Client: The target is the bacterial ribonuclease VapC: MAALLLDTCAVLWIANGEDVSQPCRQAVDEAAQNDEILISPITAWEIGTLVRKGRIALSMAPDAWFDAALALPGMRLAPMPPRTLIASAFLPGTPPTDPADRIIAATARAEGLVLVTRDKWLLSYGEEGHVRVLPC

The starting nanobody, numbered sequentially like the target, is: EVQLVESGGGLVQAGGSLGLSCSASGLYFRFFSMGWYRQAPGKQREFVARINPVGSTNYADTVKGRFTISRDNAKNTVYLQMNSLKPEDTAVYYCSSESLTGREYWGQGTLVTVSS

Predicted structure:
Amino acid sequence: MAALLLDTCAVLWIANGEDVSQPCRQAVDEAAQNDEILISPITAWEIGTLVRKGRIALSMAPDAWFDAALALPGMRLAPMPPRTLIASAFLPGTPPTDPADRIIAATARAEGLVLVTRDKWLLSYGEEGHVRVLPC
Amino acid sequence: EVQLVESGGGLVQAGGSLGLSCSASGLYFRFFSMGWYRQAPGKQREFVARINPVGSTNYADTVKGRFTISRDNAKNTVYLQMNSLKPEDTAVYYCSSESLTGREYWGQGTLVTVSS
């Protein structure tokens, strides 16, 4: 039974109600029962940025929306201490170049989380063995 | 594809009780708000009840104290228990779902007829 970290897009798919694969749904349901679905604080920045740029539209103001997402059953805020932020700059292998993806990967590594994602760069990084991933 | 399928509708005498259920598929039920709306002939669809992912409920004033909404996340099912039914409760009852991003899905409806 593994604790999960959602990347920003995964938060949006789940919130948008997109169907996901049965293995993904099963893993998320199990994590939810144990309050082990984590969302990074960097996702709040990404959501705010996406709204500002007109890339997504939300049903409410971005801060209220993020609070509502955290209030969903089984969701918690992941830690983001300075040590993890620094580690994101020194990731081994061929890490993603986007700062937010690096912070999310470093968080998953530091906290021993399985990263839920469809992002090809994060999935590729998982194939290199540097982070555990669950494609959805 | 998303499907919401209502069941439990039928004919009932005034003062009676009836339970509706709605099975959901093709969506991630645990994270949706679920609800019931109804539409009487010649009238606009109106809100009846809603239950959010953490179990908080909201009811139309016309049904408070008589109707109870509940959900079972393991069965992907939302229920509406209707007690003390009145002829004005006669309507097609629709199951609804709403995501946190505001995406809505609707069922086909189930007819409830309350006779006097």
């Amino acid at each position: 039974m593994a604790a999960l970290l959602l990347d920003t897009c995964a938060v949006l798919w789940i919130a948008n109600g997109e169907d996901v694969s049965q293995p993904c749904r099963q893993a998320v349901d199990e994590a939810a029962q144990n309050d082990e679905i984590l969302i990074s604080p960097i996702t709040a920045w990404e959501i705010g940025t996406l709204v500002r740029k007109g890339r997504i539209a939300l049903s409410m103001a971005p801060d209220a929306w993020f609070d509502a997402a955290l209030a969903l059953p089984g969701m918690r805020l992941a830690p983001m201490p300075p040590r993890t932020l620094i580690a994101s700059a020194f990731l081994p292998g061929t890490p993603p170049t986007d700062p937010a993806d690096r912070i999310i990967a470093a968080t998953a590594r530091a906290e021993g989380l399985v990263l839920v994602t469809r992002d090809k760069w994060l999935l590729s990084y998982g194939e290199e063995g540097h982070v555990r991933v669950l494609p959805c | 594809e998303v499907q919401l399928v209502e069941s439990g509708g039928g004919l009932v005498q005034a003062g009676g009780s009836l339970g509706l259920s709605c099975s959901a598929s093709g969506l991630y039920f645990r994270f949706f708000s679920m609800g019931w709306y109804r539409q009487a002939p010649g009238k606009q669809r109106e809100f009846v009840a809603r239950i959010n992912p953490v179990g908080s409920t909201n009811y139309a004033d016309t049904v408070k104290g008589r109707f109870t909404i509940s959900r079972d996340n393991a069965k992907n099912t939302v229920y509406l228990q209707m007690n003390s039914l009145k002829p004005e409760d006669t309507a097609v009852y629709y199951c609804s779902s709403e995501s946190l991003t505001g995406r809505e899905y609707w069922g086909q409806g189930t007819l409830v007829t309350v006779s006097s």

Consultant: All structures and binding effects here come from computation, not measurement.

Client: What does Thr101Leu in the binder's CDR3 do?

Consultant: Predicted affinity is essentially unchanged, so the starting design remains the running best. Threonine touches target Ala15 and hydrogen-bonds to Asn16. Leucine cannot make that bond, but lies against target Leu12, Asn16 and Trp65, while binder Tyr28 loses some hydrogen bonds elsewhere. The gains and losses may cancel.

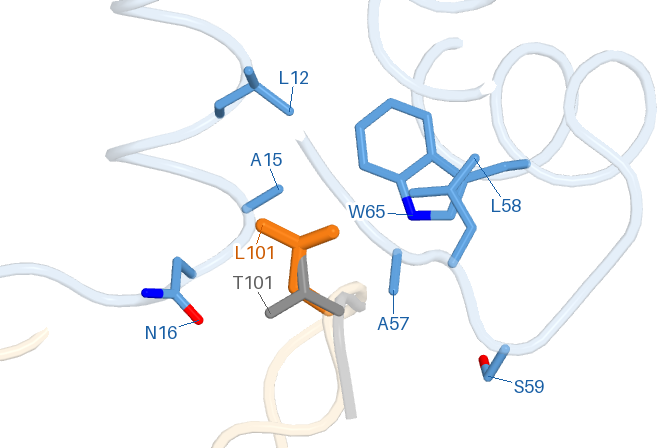
Thr101Leu near target Leu12, Asn16 and Trp65, with the old side chain gray, the new one orange and target residues blue. The close-ups each come from a single predicted structure, whose polar contacts are dashed; the text counts only contacts that most of the models share.

Client: What about Gly26Asn in CDR1 with Leu100Val in CDR3?

Consultant: The pair is predicted to bind far worse and is dropped. No reliable complex emerges, so there are no new contacts to read. Binder Gly26 only grazes the target, whereas Leu100 nestles among target Ala15, Trp65, Ala68 and Ala69. Valine may be too short for that hydrophobic patch, though losing glycine's flexibility could also matter.

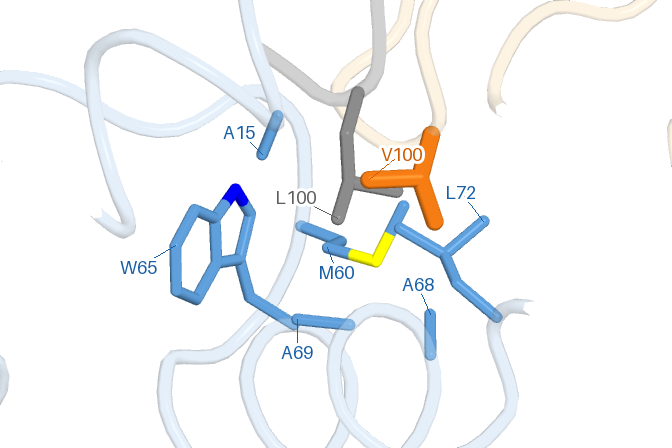
Leu100Val with target Ala15, Trp65, Ala68 and Ala69.

Client: And Phe31Ile with Phe32Ile, both in CDR1?

Consultant: Predicted affinity decreases sharply, with no dependable binding arrangement, and both phenylalanines stay. Binder Phe31 rests against target Ile14, Val28, Leu72 and Met75, while Phe32 touches only Gly17. I suspect the ring at 31 is the greater loss, since a shorter, branched side chain would cover less of that nonpolar surface.

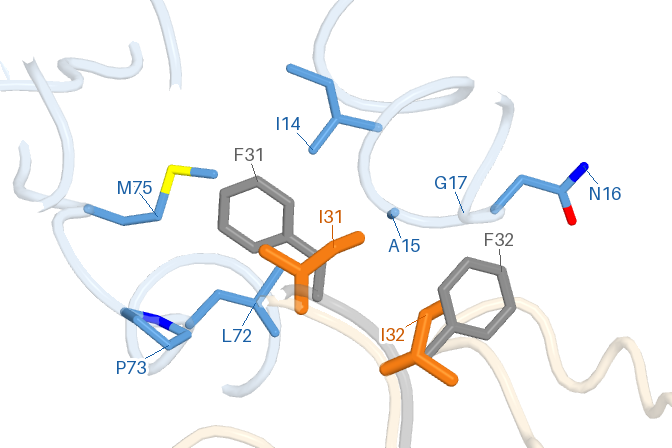
Phe31Ile and Phe32Ile with target Ile14, Gly17, Leu72 and Met75.

Client: How does the round with Tyr28Phe in CDR1 and Ser99Thr in CDR3 go?

Consultant: Together they are expected to help, and they enter the running best. Binder Phe28 gives up tyrosine's hydrogen bonds to target Arg25 and Asp29, keeps its packing on Ile14, Arg25 and Val28, and adds Val20. That largely nonpolar site may prefer a plain ring. Binder Thr99 still touches target Asn16 but lacks serine's bond to the Ala15 backbone, and binder Tyr105 gains one to the backbone of target Gly17. Neither mutation can claim the gain alone.

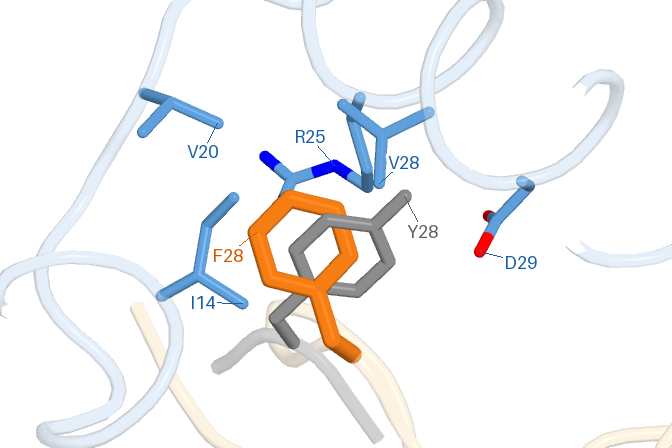
Tyr28Phe with target Ile14, Val20, Arg25 and Val28.

Client: What happens with Phe28Tyr and Thr101Ser?

Consultant: This design is predicted to bind worse, so the running best stands. Binder Tyr28 touches the same residues as phenylalanine, with no hydrogen bond to repay its hydroxyl. Ser101 keeps the bond to target Asn16 but loses the packing on Ala15. Binder Leu100 also loses a backbone hydrogen bond to target Trp65.

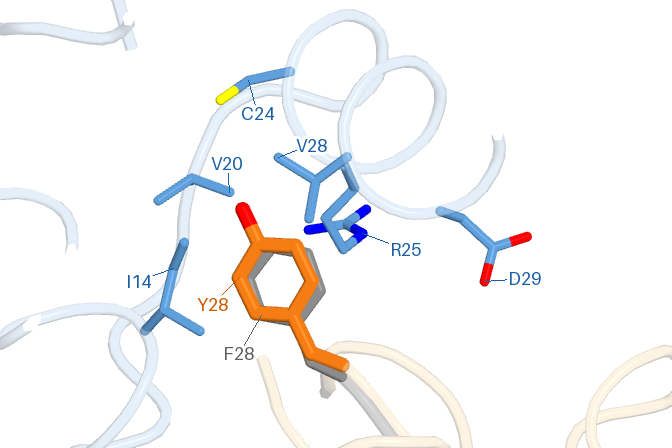
Phe28Tyr with target Ile14, Val20, Arg25 and Val28.

Client: And Thr99Ser together with Thr101Ser?

Consultant: Predicted affinity holds about level, and neither is adopted. Both binder serines hydrogen-bond to the backbone of target Ala15 and stay against Asn16, perhaps offsetting the lost methyl groups. Since Ser101 is tolerated here, Tyr28 looks the likelier liability in the previous round, although Ser99 could be compensating.

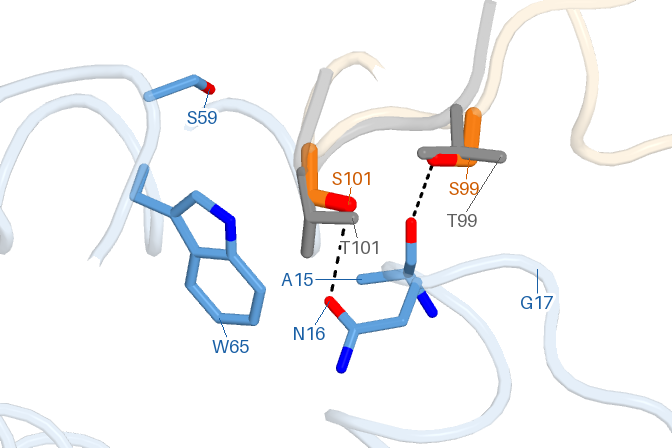
Thr99Ser and Thr101Ser with target Ala15 and Asn16.

Client: What comes of Ser33Ala in CDR1, Ser56Glu in CDR2 and Thr101Asn?

Consultant: Predicted affinity increases, and all three are carried forward. Binder positions 33 and 56 make no lasting target contact before or after. Asn101 keeps a hydrogen bond to target Asn16, adds bonds to Trp65 and the backbones of Ala57 and Ser59, and packs against Leu58 and Trp65. Its amide reaches further than threonine's hydroxyl and can both donate and accept. That is the most visible explanation, but the other mutations may contribute.

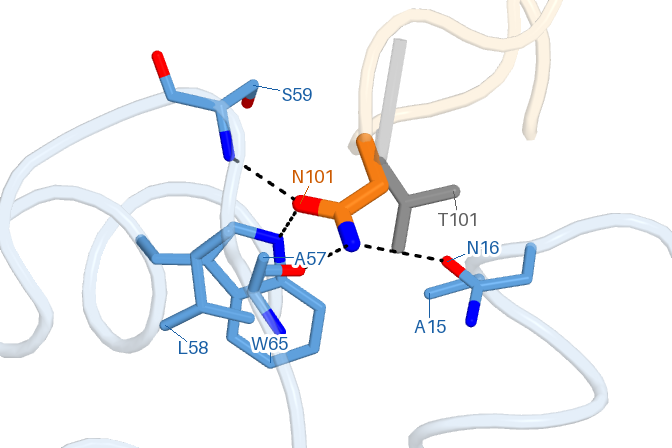
Thr101Asn with target Asn16, Ala57, Ser59 and Trp65.

Client: How about Asn52Ser in CDR2 with Tyr105Arg in CDR3?

Consultant: The combination is predicted to bind better and becomes the running best. Neither residue at binder position 52 holds a target contact, and Arg105 bonds to the backbone of target Gly17 just as tyrosine does. The additions are nearby: binder Arg103 also bonds to that backbone, and Asn101 makes a main-chain bond with target Ala15. CDR3 may be seated better, through either mutation.

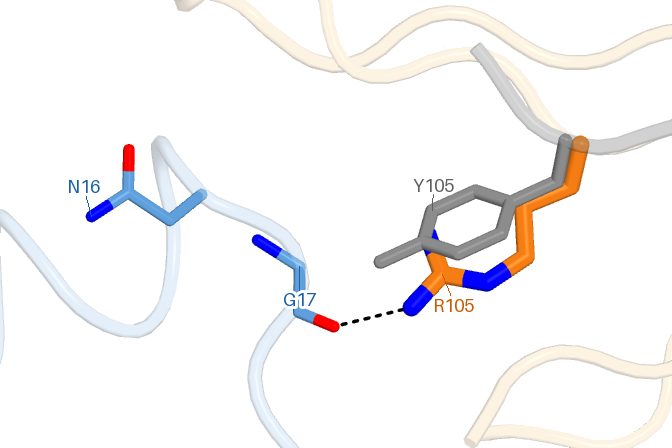
Tyr105Arg with target Asn16 and Gly17.

Client: What does Phe32Asn do on its own?

Consultant: It is expected to help, and the running best takes it on. The binder loses the ring's contact with target Gly17, asparagine finds no steady partner, and binder Leu100 loses its main-chain bond with target Ala15. The contacts don't explain the gain. It does show that this design needs no ring at 32, adding to the suspicion that Phe31 is the important one.

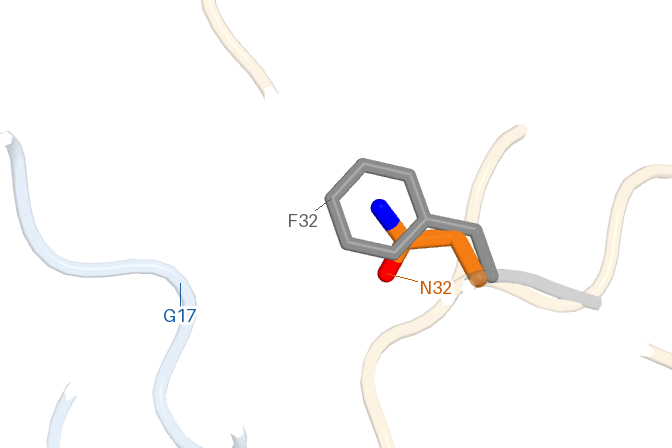
Phe32Asn beside target Gly17.

Client: What about Phe28Tyr and Phe31Leu with Pro53Val in CDR2?

Consultant: Predicted affinity decreases steeply, so the set is discarded. In the running best, binder Phe31 spans target Ile14, Val28, Ala32, Leu72, Pro73 and Met75, but leucine touches only Pro73. Val53 loses proline's contact with target Leu72, while Tyr28 packs much as phenylalanine does. Vacating that hydrophobic patch is the probable cause, though the mutations aren't separated.

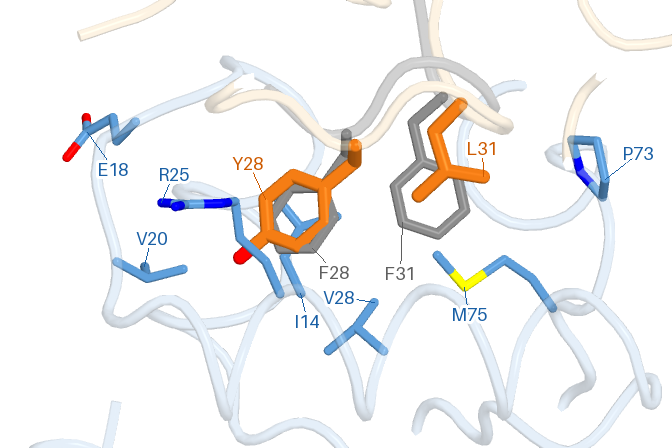
Phe28Tyr and Phe31Leu with target Ile14, Val28, Pro73 and Met75.

Client: And Gly26Phe with Phe31Val?

Consultant: These are expected to hurt badly and are not kept. No trustworthy complex is predicted. Valine probably cannot cover the surface that binder Phe31 does, in line with the isoleucine and leucine designs. Binder Gly26 only brushes target Arg25, but a bulky ring there might also disturb the loop.

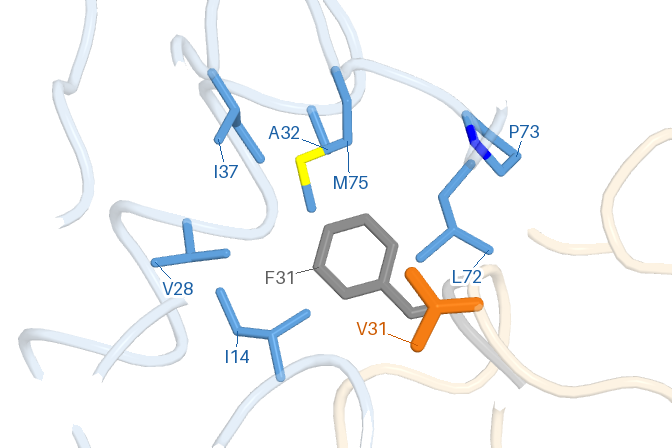
Phe31Val with target Ile14, Val28, Leu72 and Met75.

Client: How does Asn101Asp fare?

Consultant: It is predicted to bind worse, so Asn101 stays. Aspartate keeps the bonds to target Ala15, Ser59 and Trp65 and gains another to Ser59, but loses the one to Asn16. The shapes are similar, so the cost may come from tucking a charge into the interface and giving up a side-chain hydrogen-bond donor.

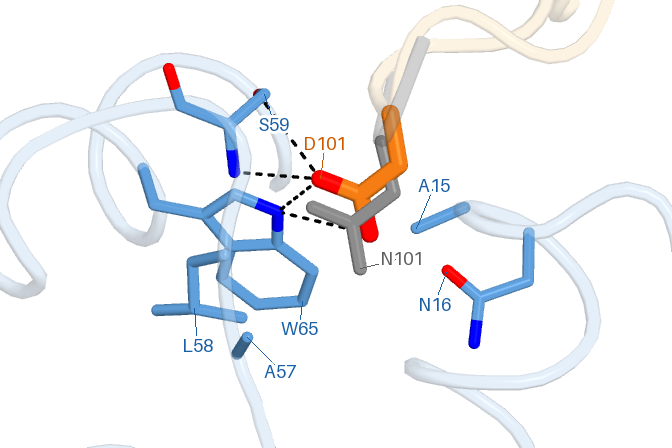
Asn101Asp with target Asn16, Ser59 and Trp65.

Client: What is the result of Thr99Ser with Asn101Leu?

Consultant: Predicted affinity decreases, leaving the running best in place. Binder Thr99 by now bonds to the backbone of target Ala15 and touches Asn16, and serine does the same. Leu101 packs against target Ala15, Asn16 and Trp65 but forfeits asparagine's bonds to Asn16, Ser59 and Trp65. Binder Arg103 also lets go of target Gly17. Nonpolar packing seems able to match threonine at 101, but not asparagine's polar network.

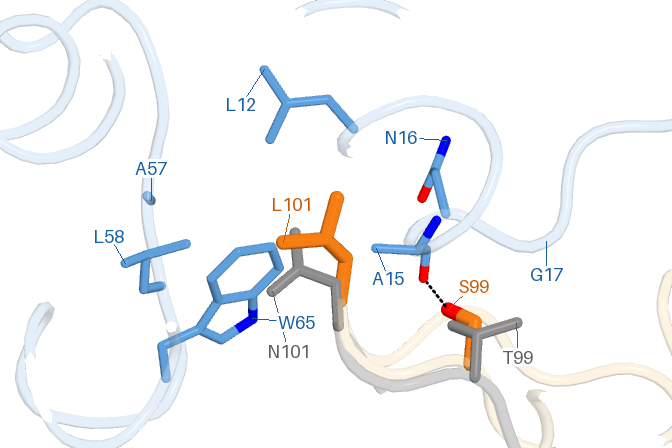
Thr99Ser and Asn101Leu with target Ala15, Asn16 and Trp65.

Client: And Thr99Gly with Asn101Leu?

Consultant: That version is predicted to bind much worse than the running best and is set aside. Leu101 again lacks asparagine's side-chain bonds, and binder Gly99 hardly reaches target Ala15 or Asn16. Only position 99 differs from the previous round, so the extra decline traces to glycine replacing serine. The likely reasons are the missing hydroxyl and a floppier loop.

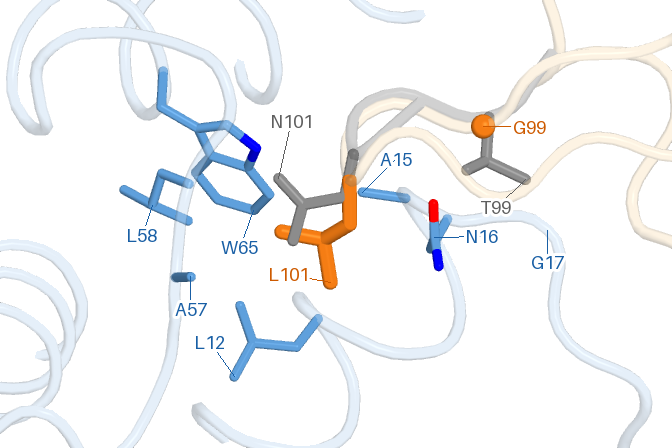
Thr99Gly and Asn101Leu with target Ala15, Asn16 and Trp65.

Client: What do Phe28Ile and Arg30Ser do in CDR1?

Consultant: They are expected to hurt, and neither is retained. Binder Ile28 still touches target Ile14, Arg25 and Val28 but no longer Val20. Ser30 loses arginine's salt bridge to target Asp29 and its packing on Ala32, touching Pro73 instead. Either the smaller hydrophobic group or the lost charge pair could be responsible.

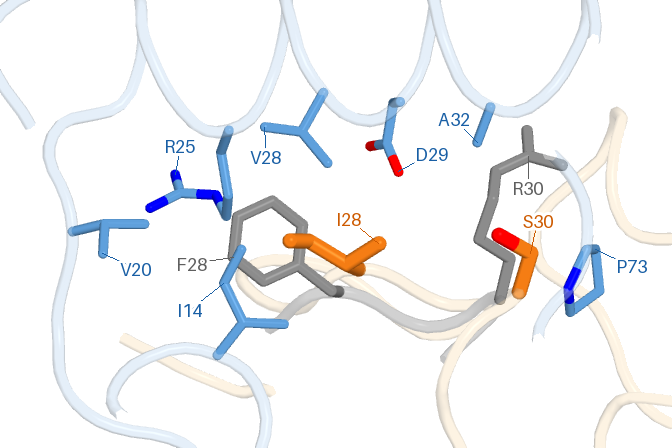
Phe28Ile and Arg30Ser with target Val20, Asp29, Ala32 and Pro73.

Client: What about Leu100Phe?

Consultant: Predicted affinity decreases, so leucine stays. The ring keeps leucine's contacts with target Ala15, Trp65, Ala68 and Ala69 and adds Met60 and Leu72, but binder Asn101 no longer packs on Trp65. The larger side chain may crowd the site and shift its neighbor. Touching more residues need not mean a better fit.

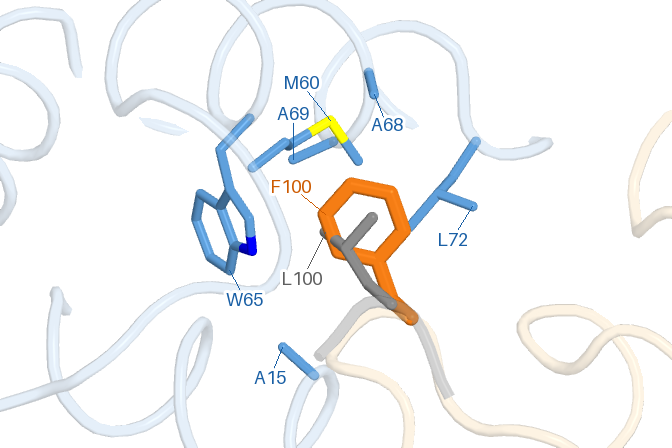
Leu100Phe with target Met60, Trp65, Ala68 and Leu72.

Client: Which design comes out best overall?

Consultant: The one reached with Phe32Asn, which is predicted to bind far better than the start, with a confidently modelled interface. It carries Tyr28Phe, Phe32Asn, Ser33Ala, Asn52Ser, Ser56Glu, Ser99Thr, Thr101Asn and Tyr105Arg.

Its sequence is: EVQLVESGGGLVQAGGSLGLSCSASGLFFRFNAMGWYRQAPGKQREFVARISPVGETNYADTVKGRFTISRDNAKNTVYLQMNSLKPEDTAVYYCSSETLNGRERWGQGTLVTVSS

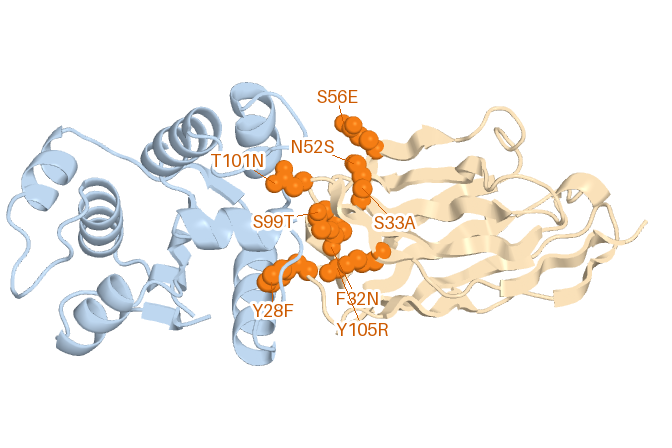
The final complex, with the target pale blue, the binder pale orange and side chains that differ from the start as orange spheres.

Client: So what does this target want from a binder?

Consultant: The predictions favor hydrophobic anchors combined with well-placed polar groups. In CDR1, that means binder Phe31 across target Ile14, Val28, Leu72 and Met75, Phe28 against Ile14, Val20, Arg25 and Val28, and Arg30 paired with Asp29. Binder Pro53 in CDR2 adds packing on target Leu72 and Pro73.

In CDR3, they favor a small hydroxyl side chain at 99 beside target Ala15 and Asn16, leucine at 100 against Trp65, Ala68 and Ala69, and a neutral amide at 101 bonding to Asn16, Ser59 and Trp65. Binder Arg103 and Arg105 hold the backbone of target Gly17.

They disfavor glycine at 99, phenylalanine at 100 and aspartate at 101, and prefer asparagine to phenylalanine at 32. Designs with an aliphatic residue at 31, tyrosine or isoleucine at 28, serine at 30, valine at 53 or 100, or a replacement for Gly26 are also predicted to bind worse, although each of those mutations comes paired with others.